User: The target is a Paenibacillus protein containing a polymerase nucleotidyl transferase domain. Where does this 67-residue minibinder sit on it?

Target: MRSLKVADITTLSNNEKQAIILLKERLEQNFKLVKLIMFGSKARGDHNEHSDVDLMVLVEDPKTTEIREKLSELQFDVIMEQDAPLMSTIENYKNWLEEKDISLPFKDNIESEGVEIEI

Starting binder: NRERRRRYEELEEEVREERKEVKKKIKEIKKDGPLNEEELAKLKELKELFLALFEIKRELSYAPYDQ

Predicted complex (target, then binder):
């Protein structure tokens, strides 16, 4: 899986780049962020003008209803402020590595097509 | 199969358009400056709708991989 700085991701618009940078900052302030992975059509390059920016947020924090709700709040604020179509999902990094409560076809797809965003 | 994938794509498009409309309504409410109590209540309702549509879109994205 490639690792790129946001500025080097050519499938993203300026608004989308700014939104990811802002989201990353807020994730770092609120979670123990380990990895941020872009996947889906923006990572594959087969996107269209309506495509979301799909992100996998891997954190050391336990996956709870509280952290899912917190992600949703942070993401909503960034979407409105930056006018960007973010679609983020959060998972516990240890569970991700150990494949505990993780859909294996979903994980395999992200690992195959994903672009890790340099933290 | 192809028909199932096509139905997911149609649902994703419908959800995307609805999120776009909800986002537009949110921006219109905020456009006019400080909000009264009625506008704050409506904004809360629209935010909750946006987040619900977000969750539906996320579930549709996972549906092809669901086991």
């Amino acid at each position: 899986m490639r690792s790129l700085k946001v500025a080097d991701i050519t499938t993203l618009s300026n608004n989308e780049k700014q939104a990811i940078i802002l989201l990353k900052e807020r994730l770092e302030q609120n979670f123990k962020l380990v990895k941020l992975i872009m996947f889906g059509s923006k990572a594959r390059g087969d996107h269209n003008e309506h495509s979301d920016v799909d992100l996998m947020v891997l954190v050391e924090d336990p996956k709870t209803t509280e952290i899912r709700e917190k992600l949703s709040e942070l993401q909503f604020d960034v979407i409105m402020e930056q006018d960007a179509p973010l679609m983020s999902t959060i998972e516990n990094y240890k569970n991700w590595l150990e494949e505990k409560d993780i859909s294996l076809p979903f994980k395999d797809n992200i690992e195959s097509e994903g672009v890790e965003i340099e933290i | 199969n192809r028909e199932r994938r096509r139905r997911y794509e149609e649902l994703e498009e419908e959800v995307r358009e609805e999120r776009k409309e909800v986002k537009k309504k949110i921006k219109e409410i905020k456009k006019d400056g400080p909000l009264n109590e009625e506008e704050l209540a409506k904004l809360k309702e629209l935010k909750e709708l946006f987040l619900a549509l977000f969750e539906i879109k996320r579930e549709l994205s996972y549906a092809p991989y669901d086991q």

Expert: Its two helices cover the target's hydrophobic Phe76, Met80, Met87 and Phe106, bordered by acidic Asp52, Glu73 and Asp83. All structures and effects on binding here are computed predictions, not measurements.

User: Binder Arg19 forms a salt bridge with target Asp52, while Ser61 has no steady partner. Would Arg19Lys with Ser61Ile destabilise the complex?

Expert: No, it is likely stabilised, and this mutant becomes the working design. Lys19 only grazes the target, but Ile61 meets target Phe39, Met87 and Phe106. Covering that hydrophobic patch probably helps.

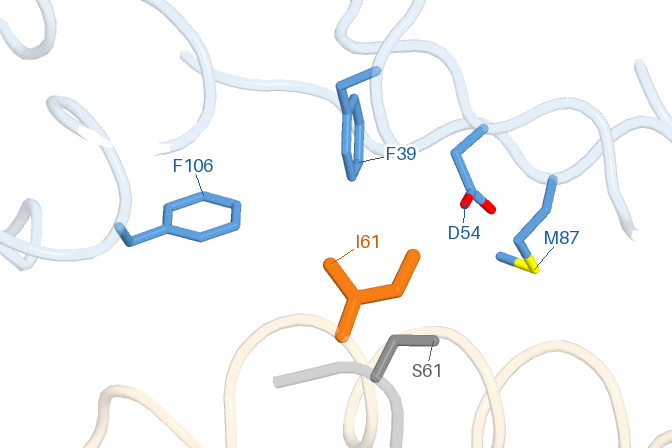
Ser61Ile beside target Phe39, Met87 and Phe106, with the old side chain gray, the new orange and target residues blue. Each close-up shows one of several predicted models, with close polar atoms joined by dashes; the text counts only contacts that most of the models share.

User: Binder Phe54 touches target Ser72, Gln75 and Met87; binder Arg58 touches target Met87 and Thr89, near like-charged Arg68. How do Phe54Ala and Arg58Glu alter the interaction?

Expert: It is predicted to be greatly diminished. Glu58 pairs with target Arg68, but Ala54 scarcely reaches Met87. Losing the ring's bulk plausibly outweighs the new salt bridge.

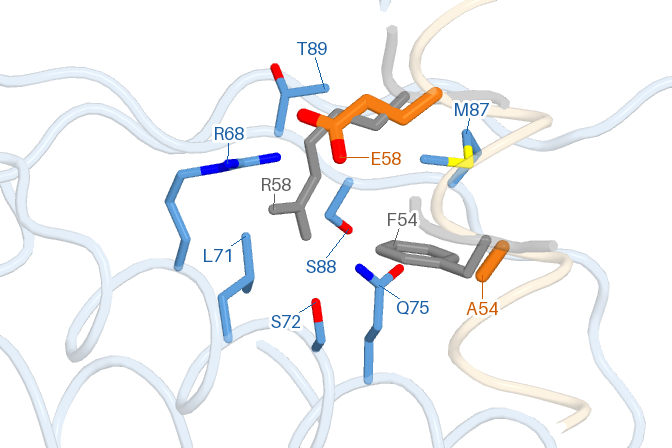
Phe54Ala and Arg58Glu near target Arg68, Gln75 and Met87.

User: Binder Arg16 rests against target His50, and Ile61 covers its hydrophobic patch. Is binding tighter or looser with Arg16Tyr and Ile61Phe?

Expert: Looser, by prediction. Tyr16 keeps the histidine contact, while Phe61 additionally reaches target Asp54 and Thr89. The ring may crowd these polar neighbours, though either swap could be responsible.

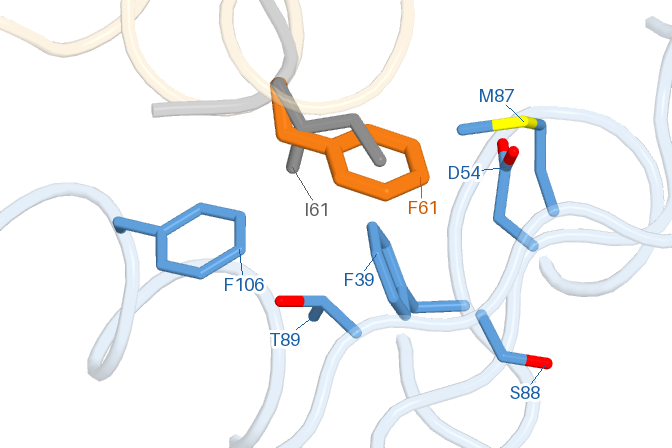
Ile61Phe among target Phe39, Asp54, Thr89 and Phe106.

User: Binder Glu28 and Pro64 make no lasting target contact. Would Glu28Ala with Pro64Tyr destabilise the complex?

Expert: No, it is likely stabilised, and both swaps are kept. Neither new residue engages the target, although binder Arg5 gains a salt bridge to target Asp46. Replacing proline may let the second helix settle differently.

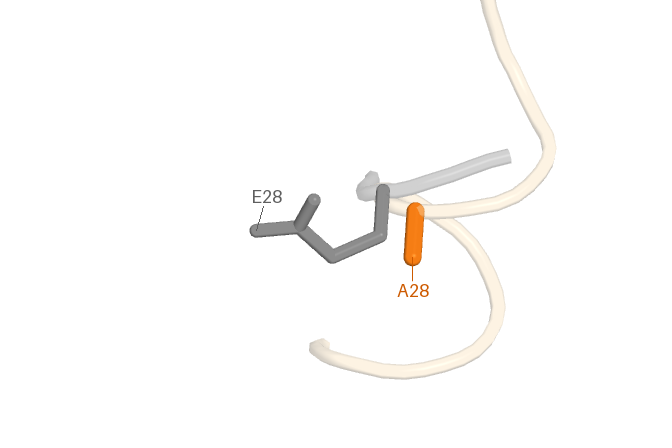
Glu28Ala, with no target residue close enough to draw.

User: Binder Glu12 lies near like-charged target Asp52; Lys23 touches target Met80 and pairs with Asp83. What do Glu12Trp and Lys23Asn do to the interaction?

Expert: The modelled interaction is diminished. Trp12 finds no partner, Asn23 keeps only Met80, and binder Lys57 loses its salt bridge to target Asp54. An unpartnered tryptophan and asparagine's poor fit to helices may both cost something.

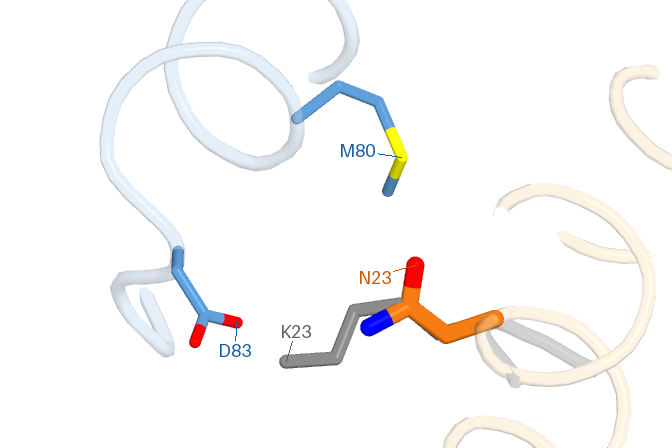
Lys23Asn beside target Met80 and Asp83.

User: Lys23Ile replaces that same lysine, and Leu51Tyr a leucine touching target Ser72 and Phe76. Does this mutant bind more tightly or loosely?

Expert: Neither; predicted binding is about the same, so the working design stays. Ile23 keeps target Met80 and Tyr51 adds Glu73, but the salt bridges to target Asp83 and Glu73 disappear. Extra packing may offset them.

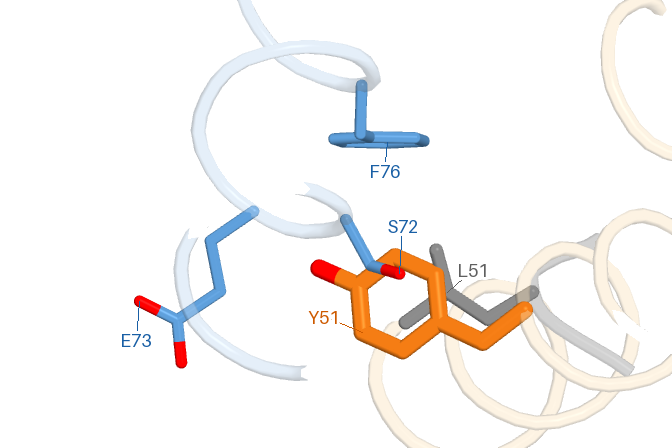
Leu51Tyr beside target Ser72, Glu73 and Phe76.

User: Binder Lys27 also pairs with target Asp83. Would Lys27Leu, with Leu51Arg at that same leucine, destabilise the complex?

Expert: Yes, it is likely destabilised severely. Leu27 merely brushes target Met80, while Arg51 hydrogen-bonds to target Ser72 but leaves Phe76. Binder positions 5, 27 and 47 lose salt bridges, apparently with too little in return.

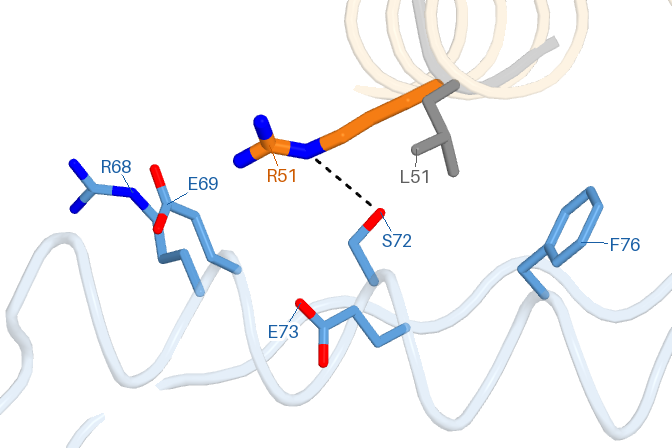
Leu51Arg near target Arg68, Ser72 and Phe76.

User: Binder Phe54 contacts target Gln75 and Met87, and Asp66 hydrogen-bonds to target Ser103. How do Phe54Tyr and Asp66Ser alter the interaction?

Expert: They leave it essentially unaltered in the prediction, and neither is adopted. Ser66 preserves the bond. Tyr54 retains the ring's packing and bonds to target Ser88's backbone, perhaps balancing contacts lost by binder Tyr62.

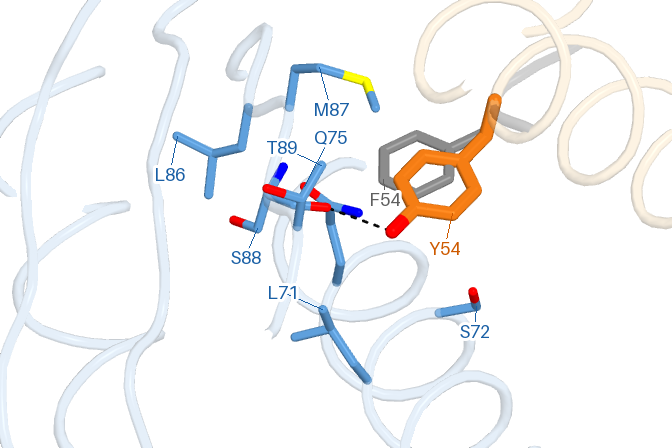
Phe54Tyr among target Gln75, Met87 and Ser88.

User: Binder Glu55 pairs with target Arg68, and Glu12 still neighbours target Asp52. Do Glu12Pro and Glu55Asp tighten or loosen binding?

Expert: Binding is expected to be far looser. Neither replacement holds a target contact, and binder Arg5, Arg16 and Lys19 lose polar links. Proline probably distorts the first helix, while aspartate seems too short to reach Arg68.

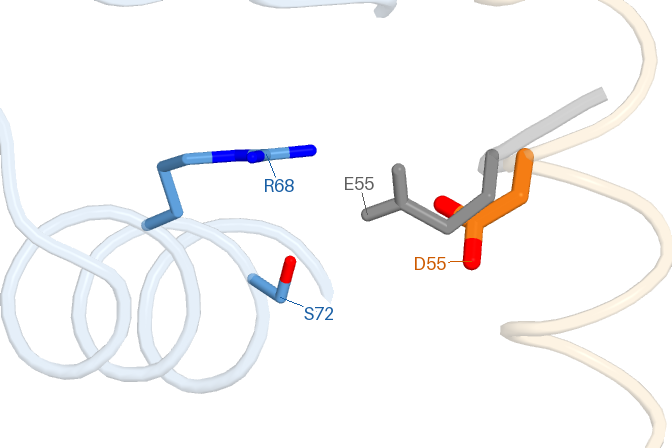
Glu55Asp near target Arg68 and Ser72.

User: Binder Tyr62 hydrogen-bonds to target Thr89 and Glu91, Tyr65 to target Arg44 and Glu113, and both touch target Phe106. Would Tyr62His with Tyr65Leu destabilise the complex?

Expert: Yes, it is likely destabilised. Both still touch Phe106, and Leu65 retains most other packing, but those four hydrogen bonds vanish. This surface seems to reward tyrosine's combination of ring and hydroxyl.

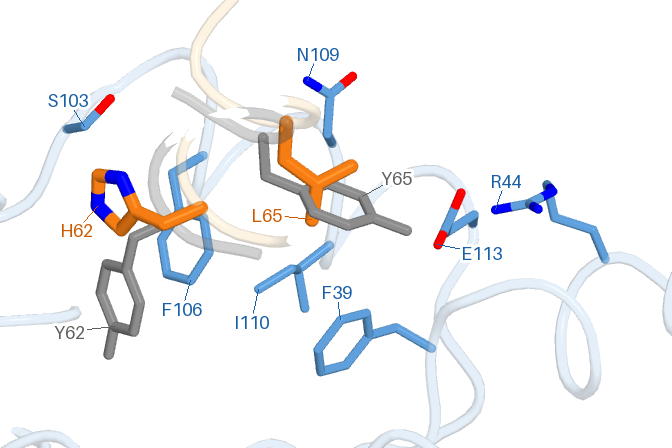
Tyr62His and Tyr65Leu near target Arg44, Phe106 and Glu113.

User: Binder Arg58 lies against target Met87 and Thr89, while Gln67 skims target Pro105 and Asn109. How do Arg58Tyr and Gln67Tyr change the interaction?

Expert: The computed interaction is sharply diminished. Tyr58 bonds to target Glu91 but abandons Met87, and Tyr67 has no stable contact. A rigid ring may suit position 58 less than a flexible chain does.

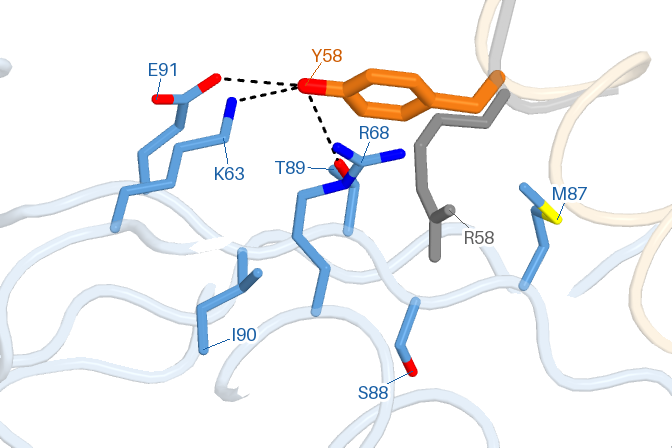
Arg58Tyr near target Met87, Thr89 and Glu91.

User: Binder Phe50 contacts target Phe76, Ile79 and Met80, and Asp66 bonds to target Ser103. Is binding tighter or looser with Phe50Met and Asp66Ser?

Expert: Tighter, as modelled, and both join the working design. Ser66 keeps its bond. Met50 touches only Phe76, but binder Phe54 now reaches target Ser72, Phe76 and Ile79. Flexible methionine may give that neighbouring ring room to settle.

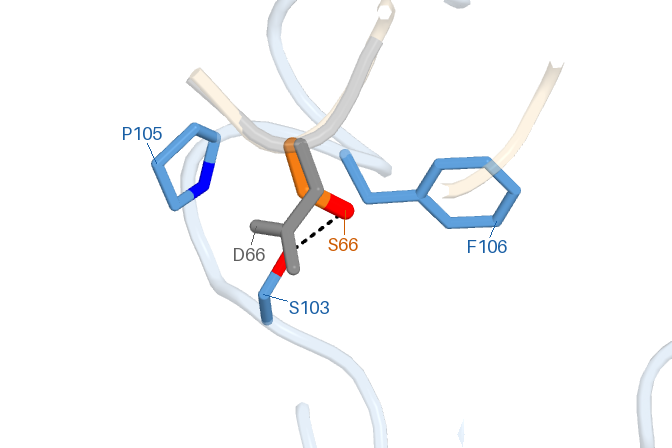
Asp66Ser beside target Ser103, Pro105 and Phe106.

User: Binder Arg58 now hydrogen-bonds to target Ser72 and Ser88, while Lys27 pairs with target Asp83. Would Lys27Glu with Arg58Leu destabilise the complex?

Expert: Yes, destabilisation is likely. Glu27 brings a negative charge beside Asp83, and Leu58 touches target Met87 and Thr89 without hydrogen bonds. Repulsion and lost bonding could both contribute.

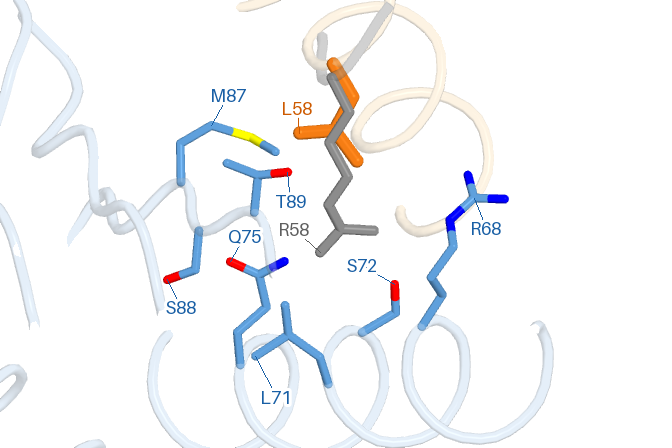
Arg58Leu near target Ser72, Met87 and Thr89.

User: Glu17Ile changes a residue with no steady target contact, and Arg58Glu replaces that same hydrogen-bonding arginine. How does the interaction respond?

Expert: It is predicted to stay about the same, so neither is kept. Ile17 remains unengaged, while Glu58 pairs with target Arg68 and bonds to Thr89. That tolerance suggests Phe54Ala drove the earlier large loss, though the working design has since changed.

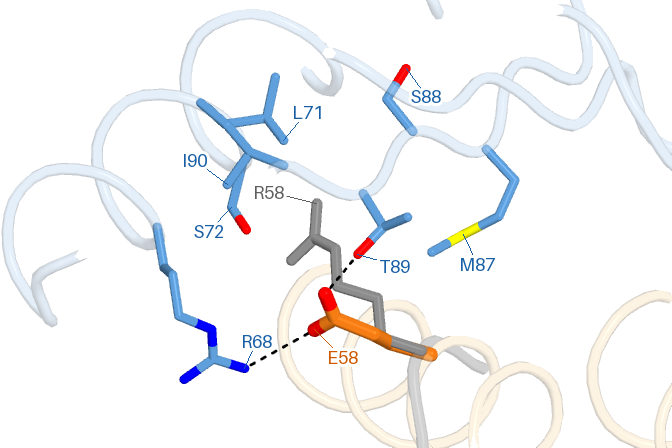
Arg58Glu beside target Arg68 and Thr89.

User: Binder Lys19 now pairs with target Asp52, and Leu51 touches target Ser72. Does the Lys19Tyr and Leu51Phe mutant bind more tightly or loosely?

Expert: More loosely, by prediction. Phe51 adds target Glu73 and Phe76, but Tyr19 gives up its salt bridge and hardly reaches target Ile79. Binder Lys57 also loses target Asp54, so weaker charge pairing is a plausible cause.

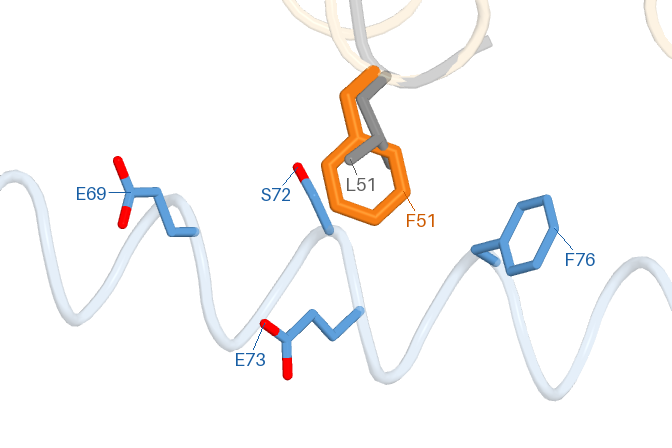
Leu51Phe beside target Ser72, Glu73 and Phe76.

User: Binder Ile26 contacts target Phe76 and Met80. Would Ile26Leu, again with Leu51Phe beside target Ser72, destabilise the complex?

Expert: No, stability likely stays about the same, and the working design stands. Leu26 keeps both contacts, and Phe51 again adds target Glu73 and Phe76. This points to Lys19Tyr as the previous mutant's liability.

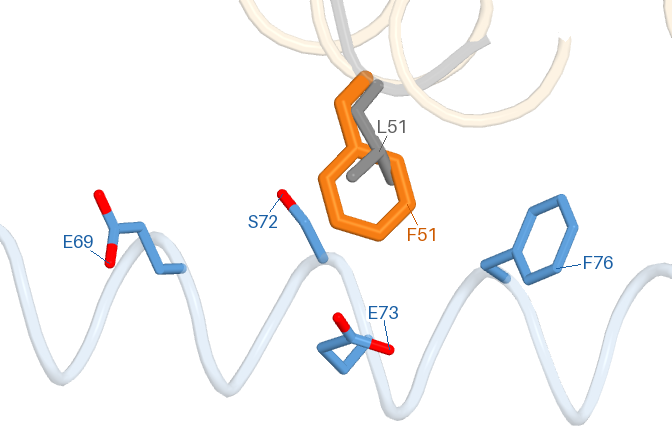
Leu51Phe near target Glu69, Ser72, Glu73 and Phe76.

User: Which design is best overall?

Expert: The one carrying Arg19Lys, Glu28Ala, Phe50Met, Ser61Ile, Pro64Tyr and Asp66Ser. It is predicted to bind far better than the start, with a confidently modelled interface.

Final binder: NRERRRRYEELEEEVREEKKEVKKKIKAIKKDGPLNEEELAKLKELKELMLALFEIKRELIYAYYSQ

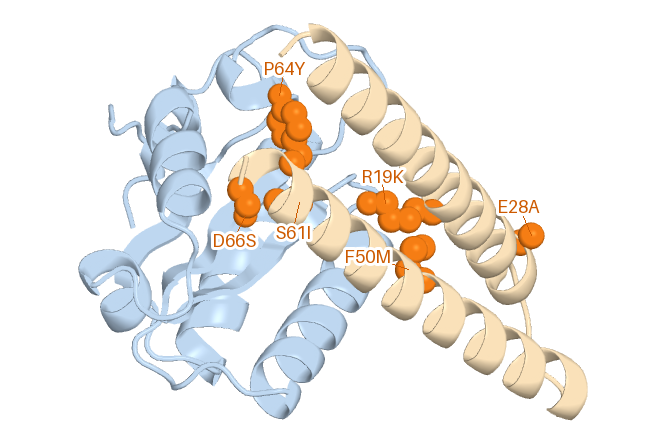
The final complex, with the target pale blue, the binder pale orange and changed side chains as orange spheres.

User: What does this target want from a binder?

Expert: The predictions favor a hydrophobic centre: an aromatic ring at binder position 54 against target Met87, isoleucine or leucine at 26, methionine at 50, and isoleucine at 61 against target Phe39. Binder tyrosines 62 and 65 add packing and hydrogen bonds around target Phe106.

Around that centre, they favor complementary charges: binder lysines 19 and 57 by target Asp52, Lys27 by target Asp83, Lys47 by target Glu73, and Glu55 by target Arg68. Position 58 appears to accept arginine or glutamate, and 51 leucine or an aromatic ring.

They argue against shrinking 54 or 55, enlarging 61, placing arginine at 51, putting an acid beside target Asp83, or adding proline within a helix. Because the swaps come in pairs, each single-position preference remains an inference.